A loop proline, one of a closely spaced pair, is the landmark of this site on a ribonuclease HI family protein from an unclassified Variovorax. Our binder is a helical miniprotein of 70 residues. Every structure and effect here comes from comparing computed models, and none is measured.

Target: MNESHWTLYCDGSAMPNPGRIGLGAVLTGPDGTRHELSVATHAIGCNNEAELKALTHGLEAAKALGATDVRAYSDNSVLVEQLGAKTAGAVKPIARLAHLFDDARTLLDSFDHVSVEWIPRHRNAQADALARSALGLEPKRVARFGKRGADLIRNKANSVQGKH

Starting binder: QSFKEIYENLPEYILVARRFLKFMKETSEEVKKIKKLARKILKTPKSDIKKLLKLIQKFMKKLKKYYSNN

Modelled complex:
């Protein structure tokens, strides 16, 4: 039914955990236009905080681009469990992060249609690479097309603002 | 956190201590204790590697507990 939705893949990295956190996200519009987020934060945090901030930063970017319908994907089962609408009150809050989860719920509610769905880690490789890259870490091994699909052609030429 | 893991990634662990001191705004007694460990880490020369690894391990244990508790 809804063919105009956006997709958001998000991941966060804390290295060590707890430690510095990096946020990674890939946001794709209905026309296939791809947007990337790769941001390091200055504070120390845990993996769950990194994942949650990656999600909310990605959702904020989607809203700034005019998205009203978003399907978000995360490989973090804690994040997906905590944001489940039906389990409110049955899920024990993570007290240190409670205000961040409350803010995330408010943001999610601001969309016309939104879902946060779990995916296995191997389907989230690009978001993981962006999160790790923000921290200066080597990405996990992925297909040679992780850099805009031009890897096999010796493609280092586009460094004007093309992020790797 | 094993000593091997800490040793192999020593710069990252030292950076965590430095950033915790710079950016942690909370002033609870628990945080003050963690900050004291971070300061000791930064004052310990790498030539005293046994002491440094023990301090980092203790620091990370307290830090993990802090971030895992309410």
């Amino acid at each position: 039914m809804n063919e105009s939705h956006w997709t958001l893949y998000c991941d966060g990295s804390a290295m060590p955990n707890p430690g510095r956190i990096g946020l990674g996200a890939v946001l794709t519009g209905p026309d296939g236009t791809r947007h990337e987020l790769s941001v390091a934060t200055h504070a120390i945090g845990c993996n769950n905080e990194a994942e949650l901030k990656a999600l909310t930063h990605g959702l904020e970017a989607a809203k700034a681009l005019g998205a009203t319908d978003v399907r978000a994907y995360s490989d973090n089962s804690v994040l997906v469990e905590q944001l489940g609408a039906k389990t409110a009150g049955a899920v024990k809050p993570i007290a240190r992060l409670a205000h961040l989860f409350d803010d995330a719920r408010t943001l999610l509610d601001s969309f016309d249609h939104v879902s946060v769905e779990w995916i296995p880690r191997h389907r989230n490789a690009q978001a993981d690479a962006l999160a790790r890259s923000a921290l200066g870490l080597e990405p996990k091994r992925v297909a040679r097309f992780g850099k805009r699909g031009a890897d096999l052609i010796r493609n280092k030429a586009n460094s004007v603002q093309g992020k790797h | 956190q094993s000593f091997k893991e800490i040793y192999e990634n020593l710069p990252e662990y030292i950076l965590v201590a430095r950033r915790f001191l710079k950016f942690m705004k909370e002033t609870s007694e628990e945080v003050k204790k963690i900050k004291k460990l971070a300061r000791k880490i930064l004052k310990t020369p790498k030539s005293d590697i046994k002491k440094l690894l023990k301090l980092i391990q203790k620091f990370m244990k307290k830090l993990k507990k802090y971030y895992s508790n309410n």

Binder helices 1 and 3 meet the target's prolines, Pro16 and Pro18. Helix 1 also reaches target Arg20, His42 and Ile44, and helix 3 reaches target Arg96. Each mutant carries swaps in the best binder so far, which we call the template.

## Mutant 1: position 64

Lys64 to Ser likely makes the binder neither tighter nor looser than the template. In helix 3, lysine rests against target Pro18, whereas serine only grazes Asn17 and Pro18. The long side chain seems to add little here, and the template stands.

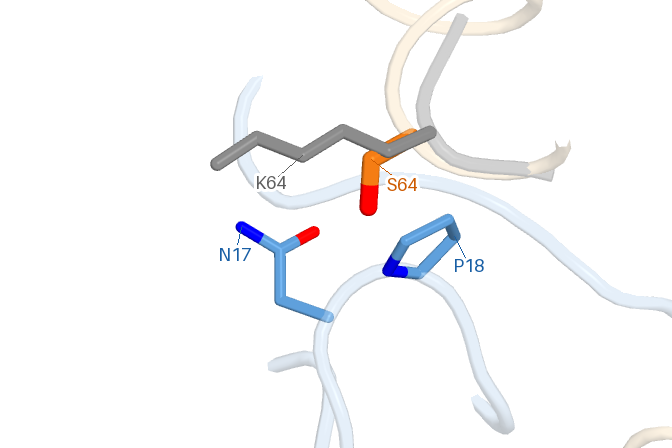
Lys64 to Ser beside target Asn17 and Pro18, with the old side chain gray, the new one orange and target residues blue. The close-ups each come from a single predicted structure, whose polar contacts are dashed; some don't hold up in repeat predictions, and the text doesn't count them.

## Mutant 2: positions 12, 19 and 70

Applied to the template, Glu12 to Leu, Arg19 to Leu and Asn70 to Leu are predicted to strongly disfavor binding. Glu12 forms a salt bridge with target Arg20, Arg19 hydrogen-bonds to the backbone of target His42, and Asn70 touches target Ala95 and Arg96. Leucine side chains cannot make polar bonds, but the mutant has no reliable placement, so the cause is uncertain.

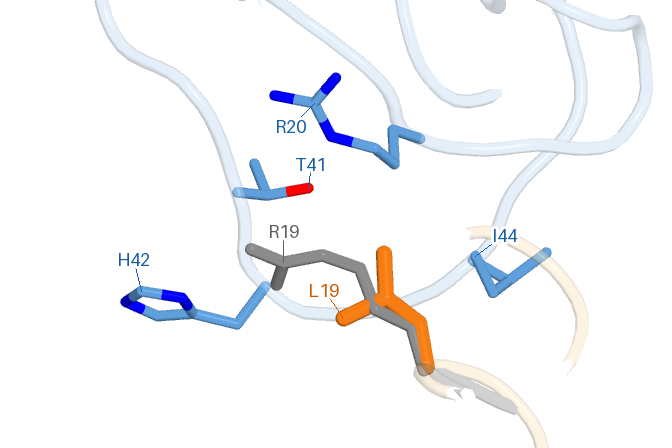
Arg19 to Leu, overlaid near target Arg20, His42 and Ile44.

## Mutant 3: positions 19 and 69

If we swap Arg19 to Met and Asn69 to Trp, binding is likely to be better. In helix 1, methionine lies against target Arg20, His42 and Ile44 without putting a positive charge beside Arg20. In the binder's tail, Asn69 has no steady partner, while tryptophan nestles among target Cys46, Asn48, Glu49, Val78, Ile94, Leu97 and Phe101.

Relieved repulsion and a buried ring could both help, although binder Glu12 loses its salt bridge. Both swaps enter the template.

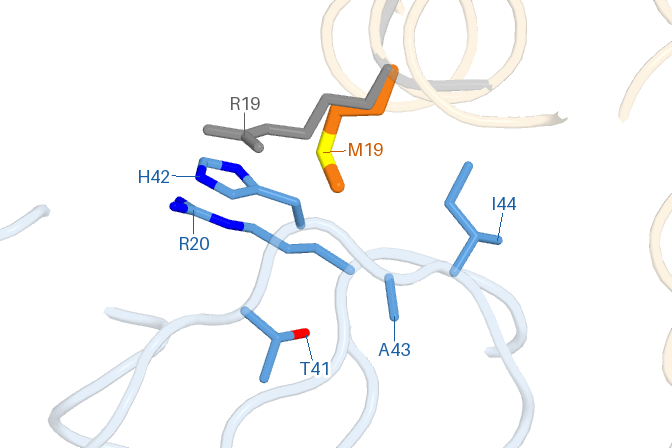
Arg19 to Met, overlaid near target Arg20, His42 and Ile44.

## Mutant 4: positions 12, 23 and 64

Glu12 to Tyr, Phe23 to Tyr and Lys64 to Ser likely make a much looser binder. In the template, Glu12 skims target Pro16, Phe23 meets target His42, and Lys64 meets target Pro18. The mutant's position on the target is uncertain, so contacts cannot explain the loss.

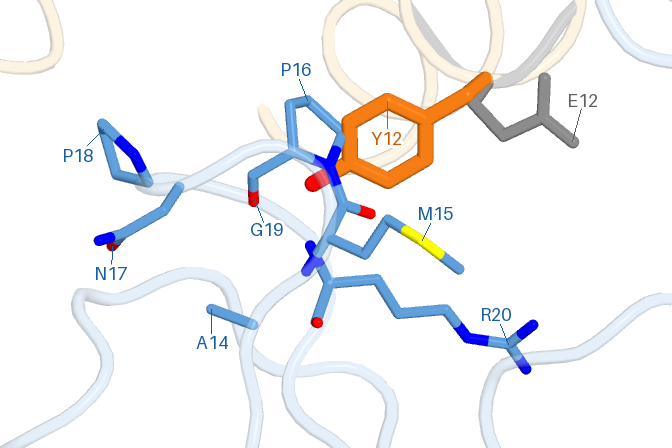
Glu12 to Tyr, overlaid near target Met15, Pro16 and Arg20.

## Mutant 5: positions 14, 60 and 67

Together, Ile14 to Ser, Met60 to Pro and Tyr67 to His are expected to disfavor binding heavily. Ile14 has no lasting target contact, but Met60 covers both target prolines and Tyr67 lies against target Pro18, Ile44, Gly45 and Arg96. No dependable complex emerges. Proline may disrupt helix 3, and histidine may fill the tyrosine's space poorly.

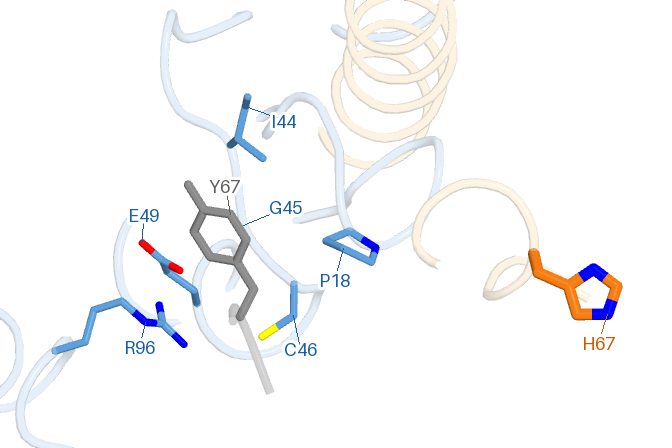
Tyr67 to His, overlaid near target Pro18, Ile44, Gly45 and Arg96.

## Mutant 6: positions 18, 66 and 70

With Arg18 to Leu, Tyr66 to Phe and Asn70 to Phe, binding is likely to be poorer. Position 18 stays off the interface, and position 66 keeps its backbone hydrogen bond to target Arg96. Phe70 gains contact with target Val78, Val91, Lys92 and Pro93, while binder Phe23 loses target His42. Added contact evidently need not improve a design.

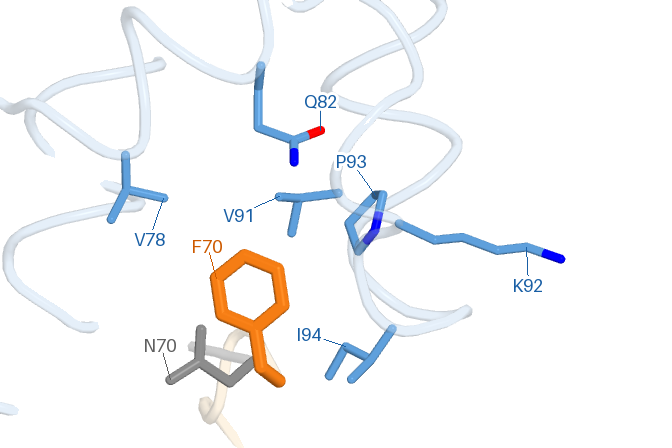
Asn70 to Phe beside target Val78, Val91, Lys92 and Pro93.

## Mutant 7: position 69

Trp69 to Asn likely makes the binder looser than the template. Asparagine leaves the tryptophan's pocket and only brushes target Arg96. The salt bridge from binder Glu12 to target Arg20 returns but does not compensate. This single reversal isolates the value of Trp69, which probably comes from burying its large ring.

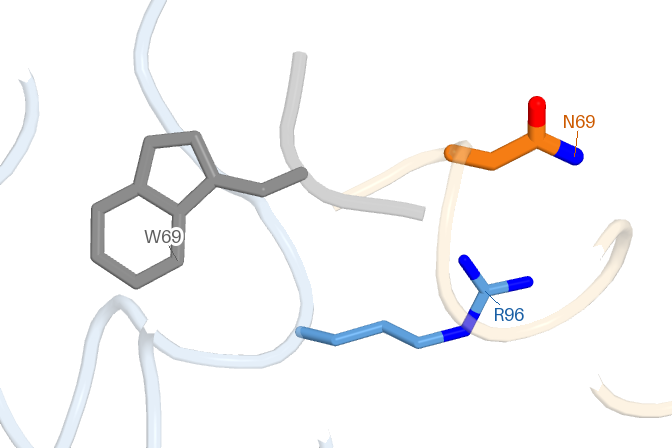
Trp69 to Asn, overlaid near target Arg96.

## Mutant 8: positions 18, 20 and 23

Applied to the template, Arg18 to Met, Phe20 to Arg and Phe23 to Asn are predicted to sharply disfavor binding. Arg18 has no steady partner, while Phe20 and Phe23 lean on target Ile44 and His42, respectively. Trading these rings for polar groups may spoil the packing of helix 1, though the modelled complex is too uncertain to confirm it.

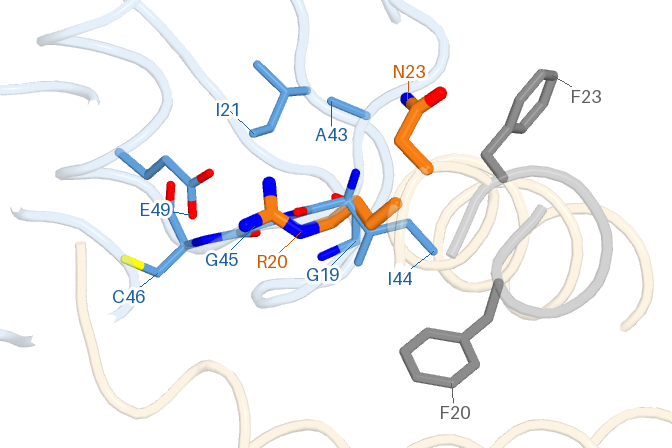
Phe20 to Arg and Phe23 to Asn, overlaid near target Ala43, Ile44 and Gly45.

## Mutant 9: position 12

If we swap Glu12 to Tyr alone, binding is likely to be far better. Where glutamate hardly reaches target Pro16, tyrosine lies against target Met15 and Leu137 and hydrogen-bonds to the backbone of Leu135 and Gly136. Binder Asn9 also picks up target Met15.

A ring with a polar tip appears to suit this nonpolar patch edged by backbone groups. Tyr12 joins the template. Notice that mutant 4 contains the same swap: a combination can hide a useful change.

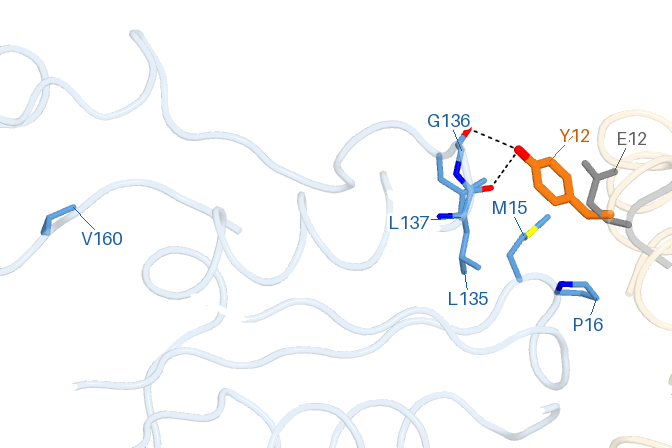
Glu12 to Tyr beside target Met15, Leu135, Gly136 and Leu137.

## Mutant 10: positions 23, 33 and 64

Phe23 to Tyr, Lys33 to Glu and Lys64 to Ser likely loosen binding greatly. Phe23 and Lys64 touch target His42 and Pro18, respectively, while Lys33 sits off the interface in helix 2. The mutant cannot be placed reliably. It shares Tyr23 and Ser64 with mutant 4, which casts suspicion on that pair without proving anything.

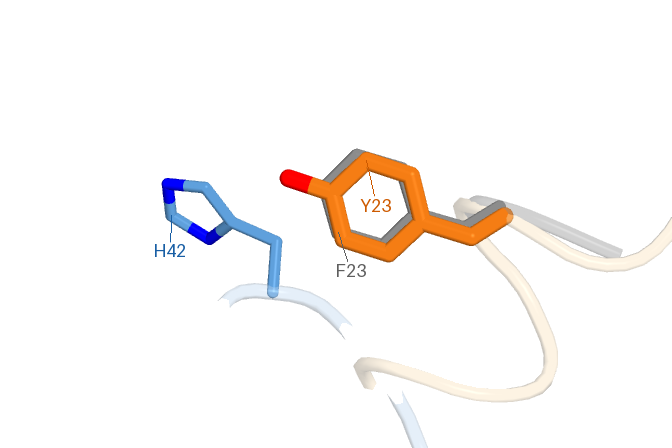
Phe23 to Tyr, overlaid near target His42.

## Mutant 11: positions 19 and 69

Together, Met19 to Trp and Trp69 to Phe are expected to strongly disfavor binding. Trp19 keeps methionine's partners. Phe69 retains target Cys46, Asn48 and Ile94 and adds Arg96, but loses Glu49, Val78, Leu97 and Phe101. The smaller ring plausibly underfills the pocket, although extra bulk at position 19 may also cost something.

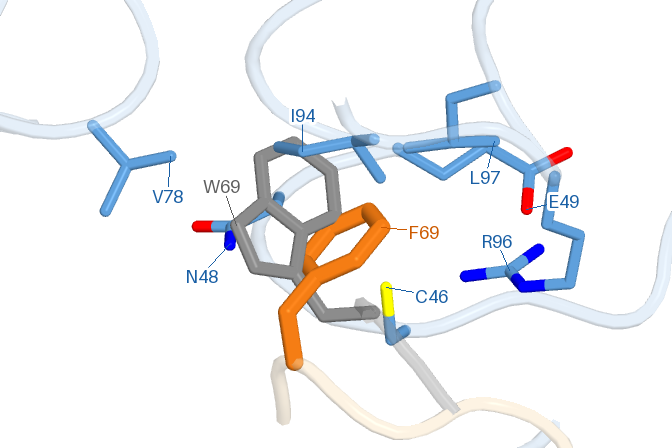
Trp69 to Phe beside target Cys46, Asn48, Ile94 and Arg96.

## Mutant 12: positions 20, 23 and 24

With Phe20 to Ala, Phe23 to Tyr and Met24 to Glu, binding is likely to be better. Ala20 nearly lets go of target Ile44, Tyr23 keeps target His42, and loop position 24 stays off the interface. Elsewhere, binder Trp69 gains target Leu52, while binder Gln1 and Leu63 lose target Asn17 and Pro18, respectively.

These contacts do not clearly explain the gain, and no single swap can take the credit. All three enter the template.

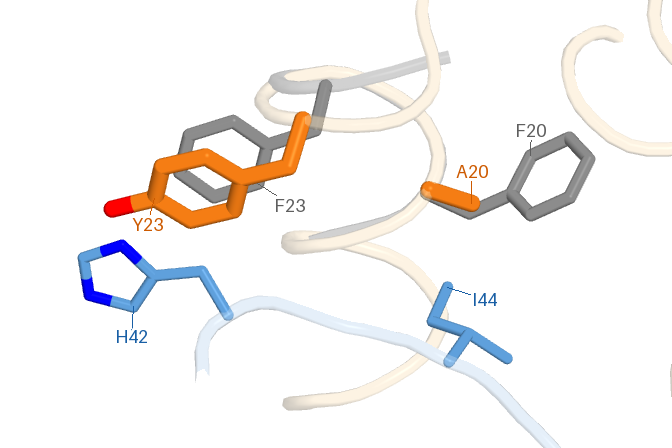
Phe23 to Tyr and Phe20 to Ala beside target His42 and Ile44.

## Mutant 13: positions 64 and 67

Lys64 to Asp and Tyr67 to Phe likely make a looser binder. Aspartate scarcely reaches target Pro18, on which lysine rests, while Phe67 preserves tyrosine's contacts. Since serine at 64 is tolerated in mutant 1, shortening alone is an unlikely cause. Aspartate's charge, its low helix preference or the missing hydroxyl at 67 may matter.

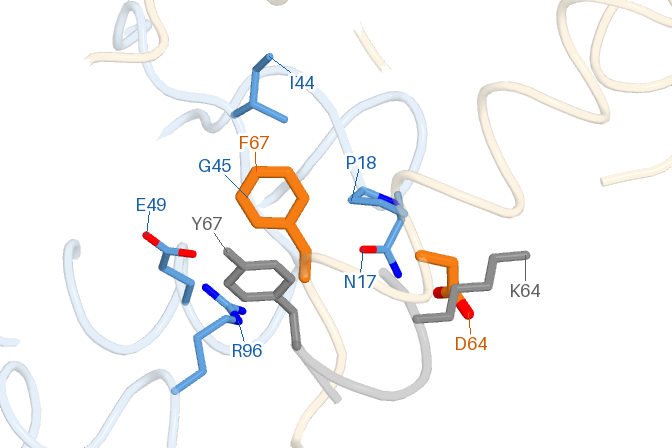
Tyr67 to Phe and Lys64 to Asp beside target Pro18, Ile44 and Arg96.

## Mutant 14: position 19

Applied to the template, Met19 to Ile is predicted to be binding-neutral. Isoleucine meets the same target residues, Arg20, His42 and Ile44, though binder Trp69 slips from target Leu52. Either medium-sized nonpolar side chain seems adequate, and the template keeps methionine.

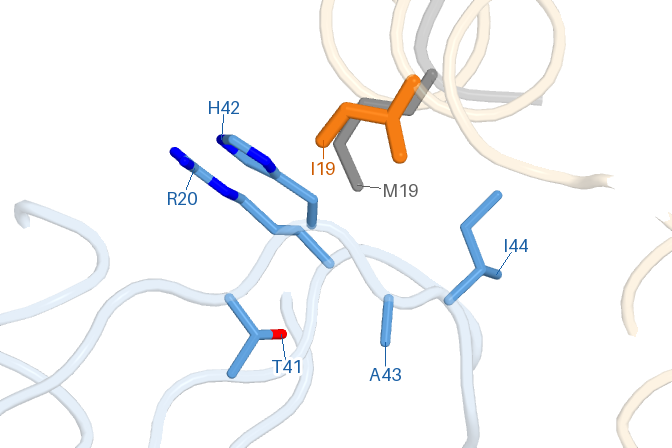
Met19 to Ile beside target Arg20, His42 and Ile44.

## Mutant 15: positions 12, 16 and 19

If we swap Tyr12 to Trp, Val16 to Leu and Met19 to Trp, binding is likely to be far poorer. All three enlarge the contact face of helix 1, where Val16 fits against target Pro16, Gly19 and Ile44. Crowding is plausible, but there is no trustworthy arrangement of the complex to check.

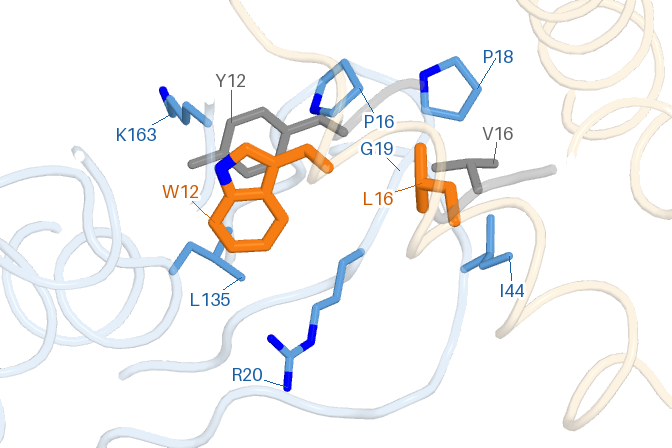
Tyr12 to Trp and Val16 to Leu beside target Pro16, Gly19, Ile44 and Leu135.

## Mutant 16: positions 12, 15 and 23

Tyr12 to Met, Leu15 to Lys and Tyr23 to Phe likely make the binder much looser. Met12 keeps target Met15 but loses Leu137 and the hydrogen bond to Gly136. Lys15 brings a positive charge against target Arg20, which leucine only grazes, and Phe23 still meets target His42. Both the lost tyrosine contacts at 12 and the repulsion could contribute.

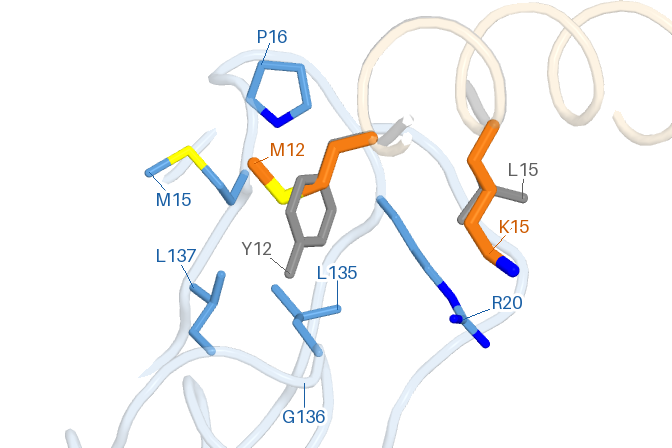
Tyr12 to Met and Leu15 to Lys beside target Met15, Arg20, Gly136 and Leu137.

## Mutant 17: positions 19 and 60

Applied together, Met19 to Gln and Met60 to Val are expected to disfavor binding severely. Glutamine would add polarity beside target Ile44, and valine, shorter and less suited to helices, may fail to span the target prolines as Met60 does. With no credible placement for the mutant, both ideas remain conjecture.

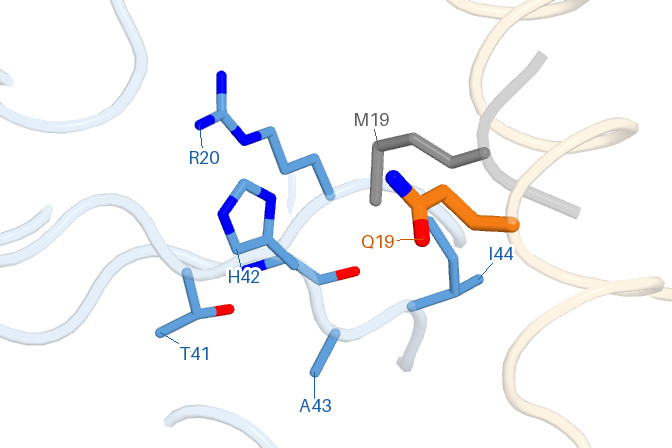
Met19 to Gln beside target Arg20, His42 and Ile44.

## What this target wants

The best design is mutant 12, predicted to bind far better than the start, with a confidently modelled interface. It carries Glu12 to Tyr, Arg19 to Met, Phe20 to Ala, Phe23 to Tyr, Met24 to Glu and Asn69 to Trp.

Final binder: QSFKEIYENLPYYILVARMALKYEKETSEEVKKIKKLARKILKTPKSDIKKLLKLIQKFMKKLKKYYSWN

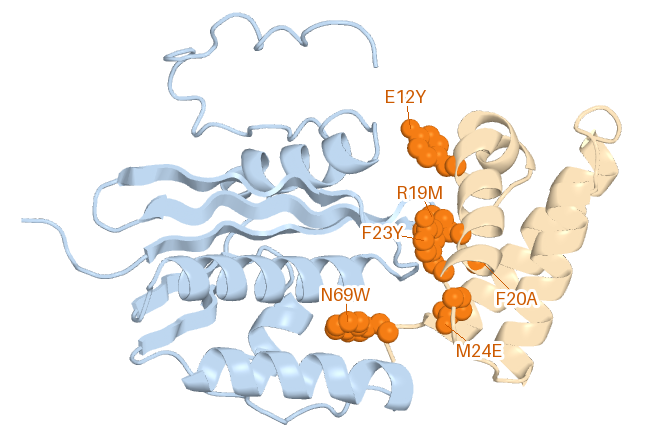
The final complex, with the target pale blue, the binder pale orange and side chains that differ from the start as orange spheres.

The predictions favor two aromatic anchors on the binder, each supported by a single swap. Tyr12 covers target Met15 and Leu137 while bonding to the Gly136 backbone. Trp69 fills the pocket lined by target Cys46, Asn48, Glu49, Leu52, Leu97 and Phe101.

At binder position 19, they favor a medium-sized nonpolar residue, Met or Ile, against target Arg20, His42 and Ile44. Binder Val16, Met60 and Tyr67 cover the target's proline loop, and a ring at 23 meets target His42, though the evidence for these comes only from combined swaps. The binder backbone at 66 to 68 holds target Arg96.

The predictions argue against positive charge near target Arg20, extra bulk along the contact face of helix 1, proline or aspartate at the contact positions of helix 3, and smaller side chains at either anchor. Only the last of these is tested in isolation.